Editing an antibody against a bacterial DNA starvation/stationary phase protection protein

The binder covers a helical surface of the bacterial DNA starvation/stationary phase protection protein. One stretch of this surface is crowded with aspartates and glutamates, while a neighbouring stretch mixes charged, polar and hydrophobic side chains.

Target sequence: MKANIGIGEKQRDSLGTILNALLADEFVIYVKTRRFHWNVVGPDFGELHKFFESQYEALDEIVDEVAERARALDAISAGSLQEFLKLTRLKEQAGKNHDAGGMLAALLADHETVIRSLRKDLETAAKLGDAGTNDFLTGLMEQHEKMAWMLRSYLR

Starting antibody Fv: VH: QVQLVESGGGSVQPGRSLRLSCEASGFTFSDYDMHWVRQPPGKGLEWVSSIKSDSSRTAYADSVKGRFTISRDNARNSLYLQMNSLRLEDTAFYYCAKAAAGYGSIFYALDYWGQGTLVTVSS VL: QSVLTQPPSASGTPGQRVTISCSGSSSDVNLNRAYWYQQLPGTAPKLLIYRASNRASGVPDRFSGSRSGTSASLAISGLRSEDEADYYCAANEILSPRAVVFGTGTKVTVL

Computed backbone of the complex, before any changes:
């Protein structure tokens, strides 16, 4: 049956669109972070190898939470690589080799893009009358801000 | 009204096992993450473990990893903590606690707590 | 090592204001969303403050939370004898947010 949670179907569809675009971005960052974990080289290999692992483990949980938020609103969660590539606002650099600094910079740019999207979308959730999704997106924005700070600290 | 009632505490010798239970009522148990938190008598709070609403993810404090196992039975509204290889330092009140936010949230404050059950490990 | 440090004690007379600090590594824990618990003698902890500054339901407005730089604070204004309790801050780990870190605890005494 359709959800009866005090938010109309049109509003839930709008929120589902926001969450599925976010999910696509989160999955792209997740895959890119795994790729950099596999491929990082240089004098900081040991530290960065573990750092990228901790980052993609956090992103794995974020992916799950975003998908489940969409389902809680009775929106269908995207779940294929084709859907993610269509929905994402991020760009992949398929086949391009980065040095460690390039890897960190690429991830930082992606996190910053997601932060800007979250800042806009949490306001949209508030305007649609969904305080729960507004709070959810705000929490993710703060988490991404912290992750971006950690990435930026390696580059400075 | 949210209620959490712990049971299964007691006195045991080092190296032995206990299983704690927490019976939940007054909320939709299967929508919420659950936690165990312990407090040695006269000392501060120490987080022990958590489990996601659908059991798909667990987390443990380093002090109990490999010895304690958290689980839940959503059909029975029950949370469990299997404590193996108990040590003197595991002596504490053990609290069952409910995460404040529901399904699909990363807000993890513990808004309701049980009364605690005492585990004493002594020889 | 302790990740969230609080003063071990604080005291005041009735009507005074008491402030409790909570500090730790901002790279490890999310102090921007810290929570505070009150534990009256012989009872389970009770949530007072969540997301740094929001009062839980039923908590009097003389309890307030705030952030200052990379630390969190709990203030009790208009101190009353029933406020004599242990107080704990808590926060989630940044990269493992299902893990909770509790502060070392502060015993508040009303003189």
């Amino acid at each position: 049956m359709k959800a009866n949670i005090g938010i109309g179907e049109k509003q839930r569809d709008s929120l589902g669109t926001i969450l599925n675009a976010l999910l696509a971005d989160e999955f792209v960052i997740y895959v890119k972070t795994r790729r950099f974990h596999w491929n990082v080289v240089g004098p900081d290999f040991g530290e960065l190898h573990k750092f990228f692992e901790s980052q993609y483990e956090a992103l794995d949980e974020i992916v799950d939470e975003v998908a489940e938020r969409a389902r809680a609103l009775d929106a269908i969660s995207a779940g294929s690589l084709q859907e993610f590539l269509k929905l994402t606002r991020l760009k992949e650099q398929a086949g391009k080799n980065h040095d460690a600094g390039g890897m960190l910079a690429a991830l930082l740019a992606d996190h910053e893009t997601v932060i800007r999207s979250l800042r806009k979308d949490l306001e949209t959730a508030a305007k649609l009358g969904d305080a729960g999704t507004n709070d959810f997106l705000t929490g993710l924005m703060e988490q991404h801000e912290k992750m971006a700070w950690m990435l930026r600290s390696y580059l400075r | 009204q949210v209620q959490l009632v712990e049971s299964g505490g007691g006195s045991v010798q080092p190296g032995r096992s206990l299983r704690l239970s927490c019976e939940a009522s007054g909320f939709t148990f299967s929508d919420y993450d659950m936690h165990w938190v312990r407090q040695p008598p006269g000392k501060g709070l120490e987080w022990v473990s958590s489990i996601k609403s659908d059991s798909s993810r667990t987390a443990y404090a380093d002090s109990v990893k490999g010895r304690f196992t958290i689980s839940r039975d959503n059909a029975r509204n029950s949370l469990y903590l299997q404590m193996n290889s108990l040590r003197l330092e595991d002596t504490a009140f053990y609290y069952c606690a409910k995460a404040a936010a529901g399904y699909g949230s990363i807000f993890y404050a513990l808004d309701y707590w049980g009364q605690g059950t005492l585990v004493t490990v002594s020889s | 090592q302790s990740v969230l440090t609080q003063p071990p004690s604080a005291s005041g007379t009735p009507g005074q204001r008491v402030t409790i600090s909570c500090s730790g590594s901002s790279s490890d824990v999310n102090l921007n969303r810290a929570y505070w618990y009150q534990q009256l003698p012989g009872t389970a902890p009770k949530l007072l403050i969540y997301r740094a500054s929001n009062r839980a339901s039923g908590v009097p407005d003389r309890f307030s939370g705030s952030r200052s730089g990379t630390s969190a604070s709990l203030a009790i204004s208009g101190l009353r004898s029933e406020d004599e309790a242990d107080y704990y801050c808590a926060a989630n780990e940044i990269l493992s947010p299902r893990a909770v870190v509790f502060g070392t605890g502060t015993k508040v005494t009303v003189l």

The prefixes H: and L: mark the binder's heavy and light chains, and unprefixed residues belong to the target. Numbering runs sequentially along each chain. Every structure and every effect on binding described here comes from computation, with nothing measured.

At the start, H:Lys52, H:Arg57 and L:Arg98 form salt bridges along the acidic stretch from Asp60 to Glu68. On the other stretch, L:Arg33 pairs with Asp135 and Glu142, L:Arg51 also reaches Asp135, and L:Ile94 lies against Lys146. H:Ile106 spans the two, touching Glu65 and Leu140.

1. What happens when the starting design takes H:tyrosine 103 to isoleucine, L:serine 27 to threonine and L:glutamate 93 to aspartate? Prediction: The modelled interaction gets stronger, and this variant becomes the current lead. H:Tyr103 rests against Glu68, whereas the isoleucine only grazes Ala72. Nearby, H:Gly104 gains a backbone hydrogen bond to Arg69, and H:Phe107 meets Phe136 and Leu140. L:Thr27 keeps the contact with Trp149 and takes over a backbone hydrogen bond to Lys146 from L:Ser26. L:Asp93, like the glutamate, has no lasting contact. A better seated heavy-chain loop may outweigh light-chain packing lost at Ser54 and Glu142, though no single edit can be credited.

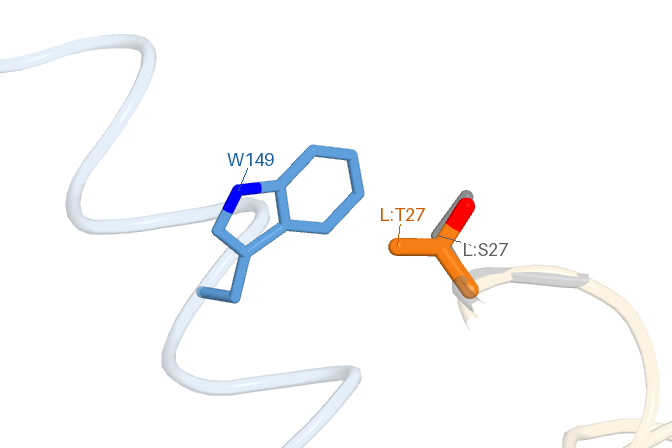
L:serine 27 to threonine beside Trp149, with the old binder laid onto the new pose, the old side chain gray, the new one orange and the target blue. These views use one predicted model apiece and draw its polar contacts as dashes; the text follows the consensus of the predictions, so the two can differ.

2. How does the current lead respond to H:arginine 57 to tyrosine and L:leucine 95 to isoleucine? Prediction: The variant is expected to bind more weakly and is set aside. Tyrosine still touches Glu61 but, lacking a charge, cannot keep the arginine's salt bridges to Asp60 and Asp64. L:Ile95 gains a backbone hydrogen bond to Gln143 while losing Met147, and H:Phe107 leaves Phe136 and Leu140. Lost charge pairing and lost hydrophobic contact may both contribute.

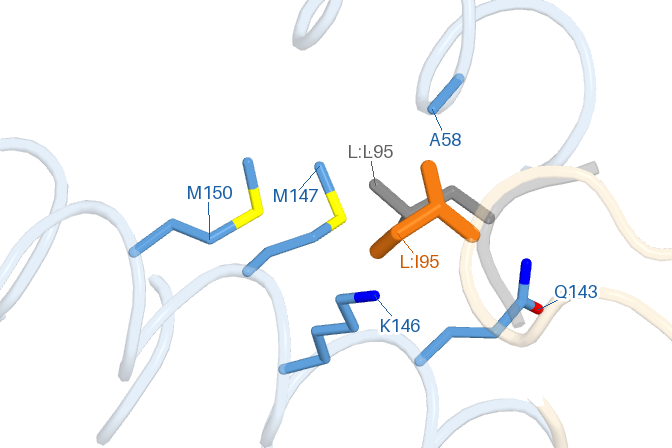
L:leucine 95 to isoleucine, shown with Gln143, Lys146 and Met147.

3. What would you expect from H:aspartate 33 to threonine with L:serine 53 to threonine? Prediction: The pair is predicted to be about neutral, so the current lead stays. Neither position holds a steady contact with the target, before or after. Elsewhere, H:Ile106 picks up Phe136 as H:Phe107 lets go of Phe136 and Leu140, perhaps a roughly even exchange.

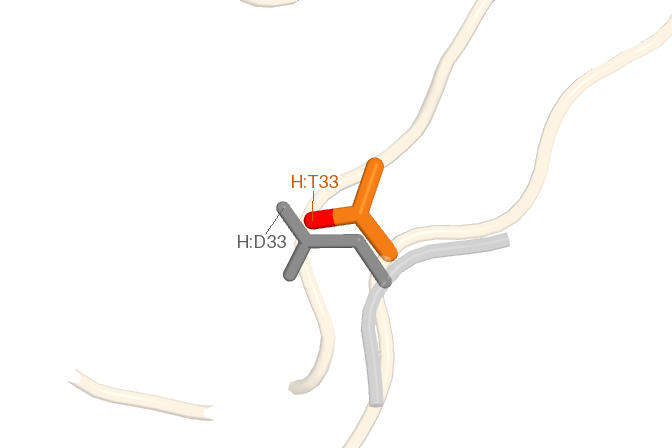
H:aspartate 33 to threonine, with no target residue near enough to draw.

4. Which way do H:serine 105 to alanine and L:alanine 99 to arginine move the design? Prediction: This variant is predicted to bind more tightly, and both edits are carried forward. H:Ser105 only brushes Glu65 and Phe136, the alanine brushes Glu65 alone, and the light-chain position has no stable contact in either form. H:Ile106, however, shifts from Glu65 onto Phe136, Gly139 and Leu140, while H:Phe107 gives up Phe136 and Leu140. A nonpolar patch suits isoleucine better than a carboxylate does, so the benefit may be indirect.

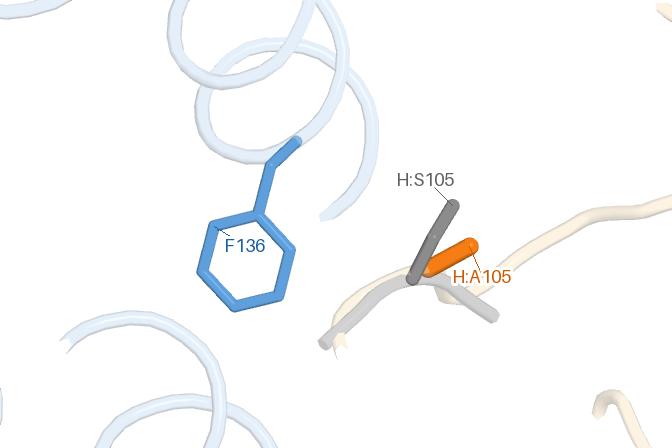
H:serine 105 to alanine, next to Phe136.

5. Suppose we combine H:alanine 105 to leucine, L:asparagine 30 to serine and L:isoleucine 94 to phenylalanine: what follows? Prediction: The modelled interaction gets much weaker, and the edits are dropped. The shorter L:Ser30 loses the asparagine's hydrogen bond to Glu142. L:Phe94 keeps the backbone bond to Gln143 but moves its packing from that residue to Glu142, while L:Leu95 trades Gln143 and Lys146 for Met150. H:Leu105 now reaches Arg69, apparently without making up for the disturbed light-chain contacts.

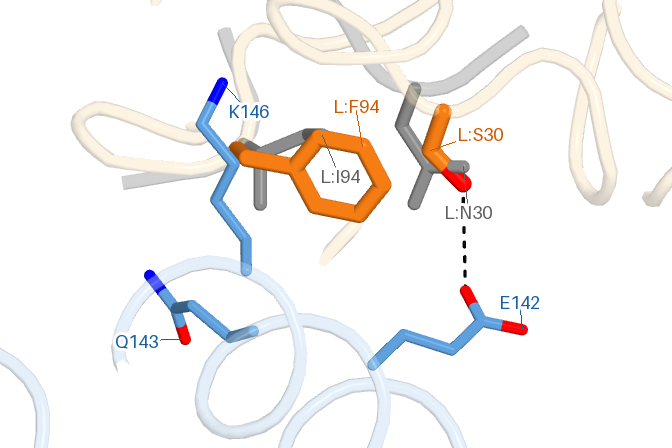
L:isoleucine 94 to phenylalanine and L:asparagine 30 to serine, with Glu142, Gln143 and Lys146.

6. What about H:isoleucine 106 to threonine, L:asparagine 30 to aspartate and L:asparagine 32 to isoleucine? Prediction: The variant comes out far behind the current lead in the calculation. The smaller, more polar H:Thr106 touches Glu65 and Phe136 but loses Gly139 and Leu140, and H:Phe107 comes away from Gly139 and Gln143. L:Asp30 replaces a hydrogen bond to Glu142 with a negative charge close to it, which probably repels. L:Ile32 skims Glu142 just as the asparagine does.

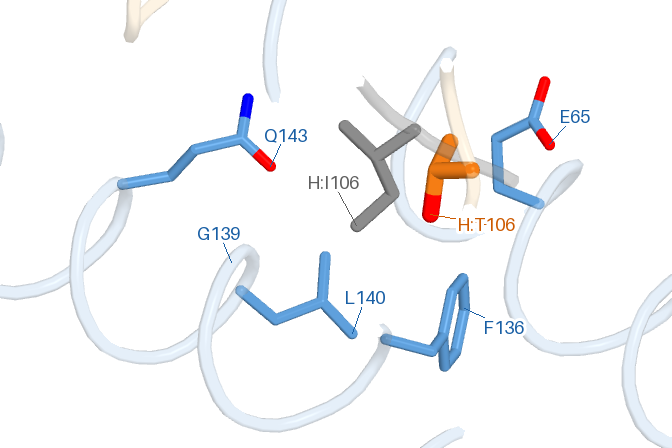
H:isoleucine 106 to threonine among Glu65, Phe136, Gly139 and Leu140.

7. How do H:glycine 104 to serine, L:isoleucine 94 to alanine and L:leucine 95 to glutamine fare? Prediction: Together they are predicted to be strongly deleterious and are not kept. The variant cannot be placed reliably on the target, so its contacts are unknown. In the current lead, H:Gly104 makes a backbone bond to Arg69, and L:Ile94 and L:Leu95 together cover Gln143, Lys146 and Met147. Removing that hydrophobic bulk, or restricting the loop at the glycine, could be responsible.

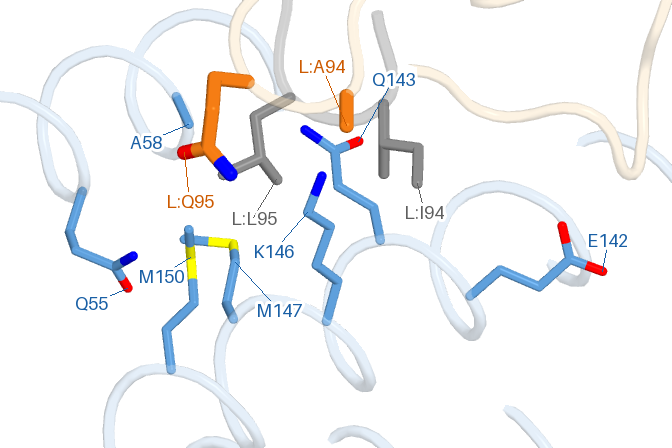
L:leucine 95 to glutamine and L:isoleucine 94 to alanine, drawn with Gln143, Lys146 and Met147.

8. What comes of L:aspartate 28 to glutamate, L:arginine 51 to lysine and L:leucine 95 to valine? Prediction: Binding is computed to be much weaker, and the current lead stands. L:Glu28 has the aspartate's charge yet loses its salt bridge to Lys146, whereas L:Lys51 preserves the bridge to Asp135. The shorter L:Val95 makes a backbone bond to Gln143 but stops packing against Gln143 and Met147, and H:Ile106 loses Gly139. Each edit stays within its chemical class, which suggests that length and shape matter too.

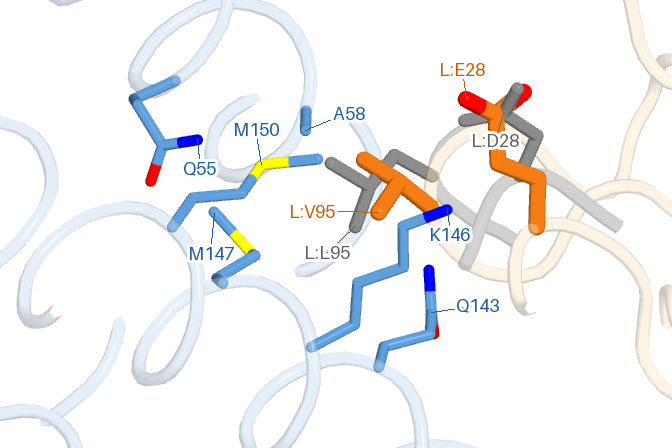
L:leucine 95 to valine and L:aspartate 28 to glutamate, near Gln143, Lys146 and Met147.

9. Where do H:lysine 52 to arginine and L:aspartate 28 to asparagine leave us? Prediction: The pair is predicted to be harmful and is discarded. H:Arg52 adds a salt bridge with Glu65 to those the lysine makes with Asp64 and Glu68. Neutral L:Asn28, though, loses the bridge to Lys146. One reading is that another ion pair in the acidic stretch is worth less than the pairing with Lys146.

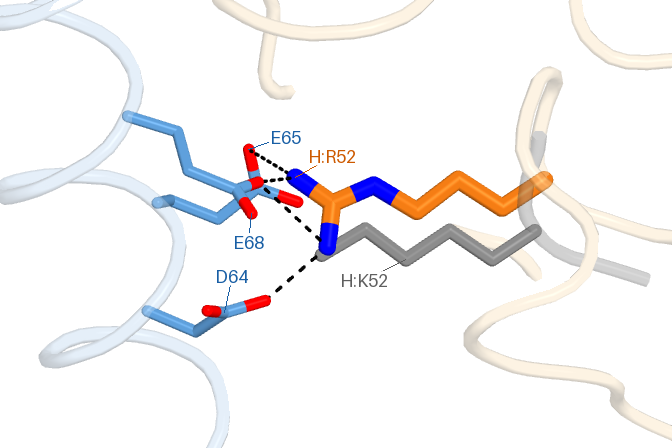
H:lysine 52 to arginine, with Asp64, Glu65 and Glu68.

10. What is the effect of L:asparagine 30 to tyrosine with L:arginine 98 to threonine? Prediction: The variant is expected to bind far more weakly than the current lead. L:Tyr30 lies against Glu142 and hydrogen bonds to the backbone of Gly139, while L:Asn32 takes over the bond to Glu142. L:Thr98 forfeits the salt bridges to Glu61 and Glu65, H:Lys52 loses Asp64, and heavy-chain packing at Gly139 and Gln143 thins. The missing ion pairs are a likely cost.

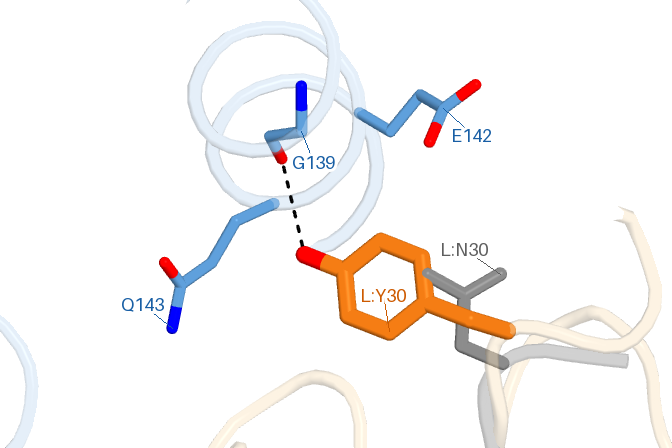
L:asparagine 30 to tyrosine, alongside Gly139, Glu142 and Gln143.

11. And if the edits are L:arginine 51 to isoleucine and L:arginine 98 to lysine? Prediction: The modelled interaction weakens sharply, so neither is retained. No trustworthy arrangement of the complex emerges, leaving only the old contacts to reason from. Isoleucine cannot replace the salt bridge to Asp135, and lysine, although positive, may not span Glu61 and Glu65 as arginine's broad guanidinium group does.

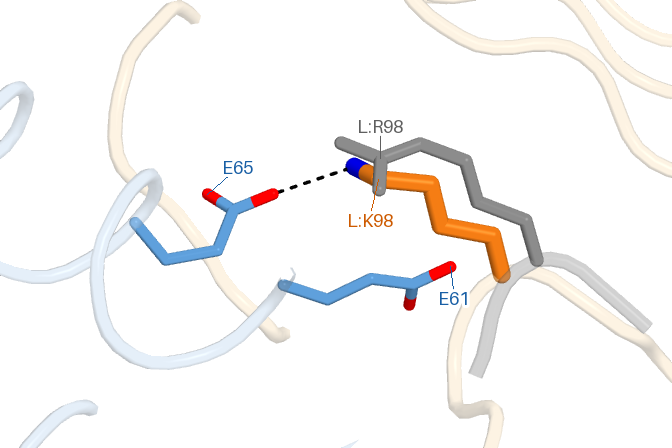
L:arginine 98 to lysine, shown with Glu61 and Glu65.

12. How would you judge H:arginine 57 to serine, H:alanine 105 to valine and H:phenylalanine 107 to leucine? Prediction: The combination is predicted to be very harmful, and the current lead is unchanged. Its position on the target is uncertain. Serine lacks the reach and charge with which H:Arg57 engages Asp60 and Asp64, and leucine may not reproduce the fit of H:Phe107 against Gly139 and Gln143. Valine adds bulk where H:Ala105 only grazes Glu65.

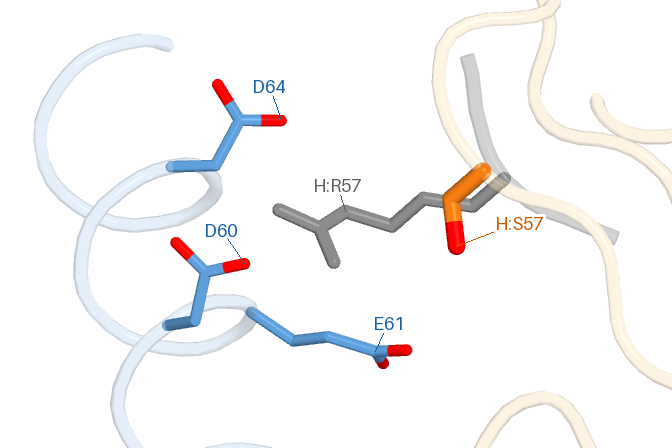
H:arginine 57 to serine, with Asp60, Glu61 and Asp64.

13. What do H:aspartate 33 to threonine, H:alanine 100 to serine and L:valine 29 to proline bring? Prediction: The variant comes out ahead in the calculation and becomes the current lead. None of these positions touches the target steadily, before or after, but L:Thr27 gains a further hydrogen bond to Lys146. Proline restricts the backbone and might steady that loop, although the contacts explain little more. H:Thr33 also appears in the neutral variant 3, so its own contribution is unclear.

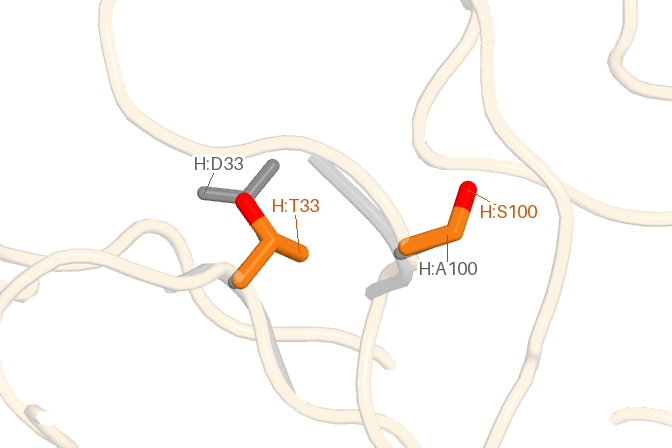
H:aspartate 33 to threonine and H:alanine 100 to serine, with no target residue close enough to show.

14. How does the design take L:aspartate 28 to asparagine, L:arginine 33 to lysine and L:leucine 95 to phenylalanine? Prediction: Much weaker binding is expected, and the edits are left behind. L:Asn28 again loses the salt bridge to Lys146, and L:Lys33 holds Asp135 but releases Glu142. L:Phe95 keeps Lys146 and Met147 and exchanges Gln143 for Ala58 and Met150. The wider hydrophobic contact seems not to repay the broken ion pairs.

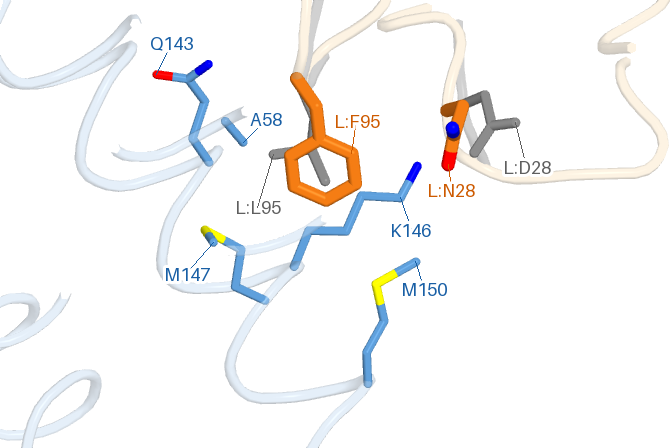
L:leucine 95 to phenylalanine and L:aspartate 28 to asparagine, among Ala58, Lys146, Met147 and Met150.

15. What results from L:asparagine 30 to aspartate plus L:arginine 33 to lysine? Prediction: These edits are predicted to be highly deleterious and are not adopted. The model gives no dependable placement, so any explanation is tentative. Both original residues engage Glu142. Variants 6 and 14 suggest that aspartate would set a like charge beside it while lysine would fail to pair with it.

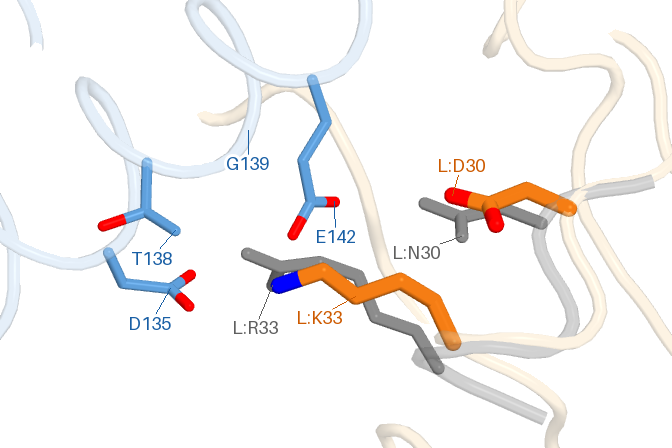
L:arginine 33 to lysine and L:asparagine 30 to aspartate, drawn with Asp135, Thr138, Gly139 and Glu142.

16. What happens with H:isoleucine 106 to glutamine, L:arginine 51 to tryptophan and L:isoleucine 94 to leucine? Prediction: The variant falls behind the current lead in the model. H:Gln106 keeps Phe136 and Leu140 and adds hydrogen bonds to Glu65 and Gln143. L:Trp51, however, loses the salt bridge to Asp135, and as L:Leu94 extends onto Glu142, L:Asn30 loses its hydrogen bond there. Those losses plausibly outweigh the new bonds.

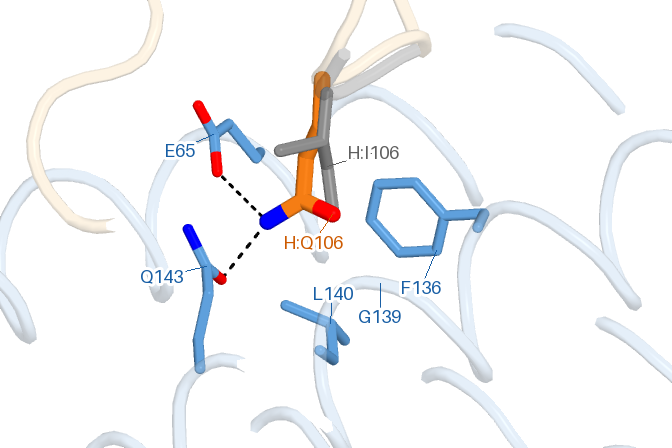
H:isoleucine 106 to glutamine, with Glu65, Phe136, Leu140 and Gln143.

The best design overall is variant 13, which also carries the edits of variants 1 and 4. It is predicted to bind far more tightly than the starting antibody, and its interface is modelled with confidence.

Final sequence: VH: QVQLVESGGGSVQPGRSLRLSCEASGFTFSDYTMHWVRQPPGKGLEWVSSIKSDSSRTAYADSVKGRFTISRDNARNSLYLQMNSLRLEDTAFYYCAKASAGIGAIFYALDYWGQGTLVTVSS VL: QSVLTQPPSASGTPGQRVTISCSGSSTDPNLNRAYWYQQLPGTAPKLLIYRASNRASGVPDRFSGSRSGTSASLAISGLRSEDEADYYCAANDILSPRRVVFGTGTKVTVL

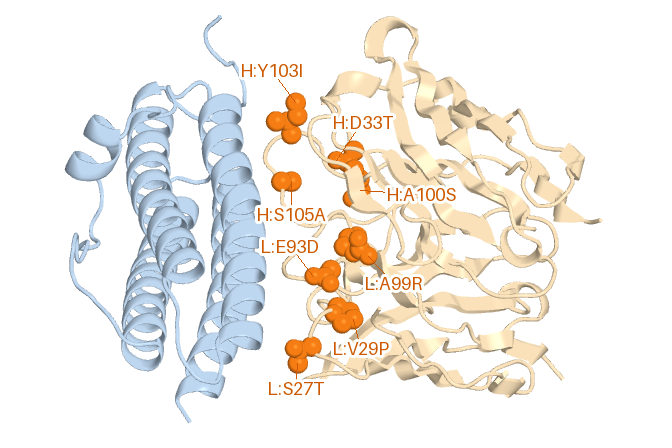
The whole final complex, with the target pale blue, the binder pale orange and the side chains that differ from the start as orange spheres.

What, then, does this target want from a binder? Since every variant combines edits, the lessons for single positions are inferences. The predictions favor long, positive side chains facing the acids: H:Lys52, H:Arg57 and L:Arg98 along Asp60 to Glu68, L:Arg51 at Asp135, and L:Arg33 across Asp135 and Glu142. They also favor a short acid, L:Asp28, and a hydroxyl, L:Thr27, at Lys146, with the neutral amide of L:Asn30 at Glu142.

The preferred packing comes from H:Ile106 on Phe136 and Leu140, H:Phe107 on Gly139 and Gln143, and L:Ile94 and L:Leu95 around Gln143, Lys146 and Met147, while H:Gly104 supplies a backbone bond to Arg69. The predictions argue against removing charged partners, placing an acid beside Glu142, or assuming that a similar side chain will keep a contact. They favor leaving the main contact residues intact and adjusting the loop positions beside them.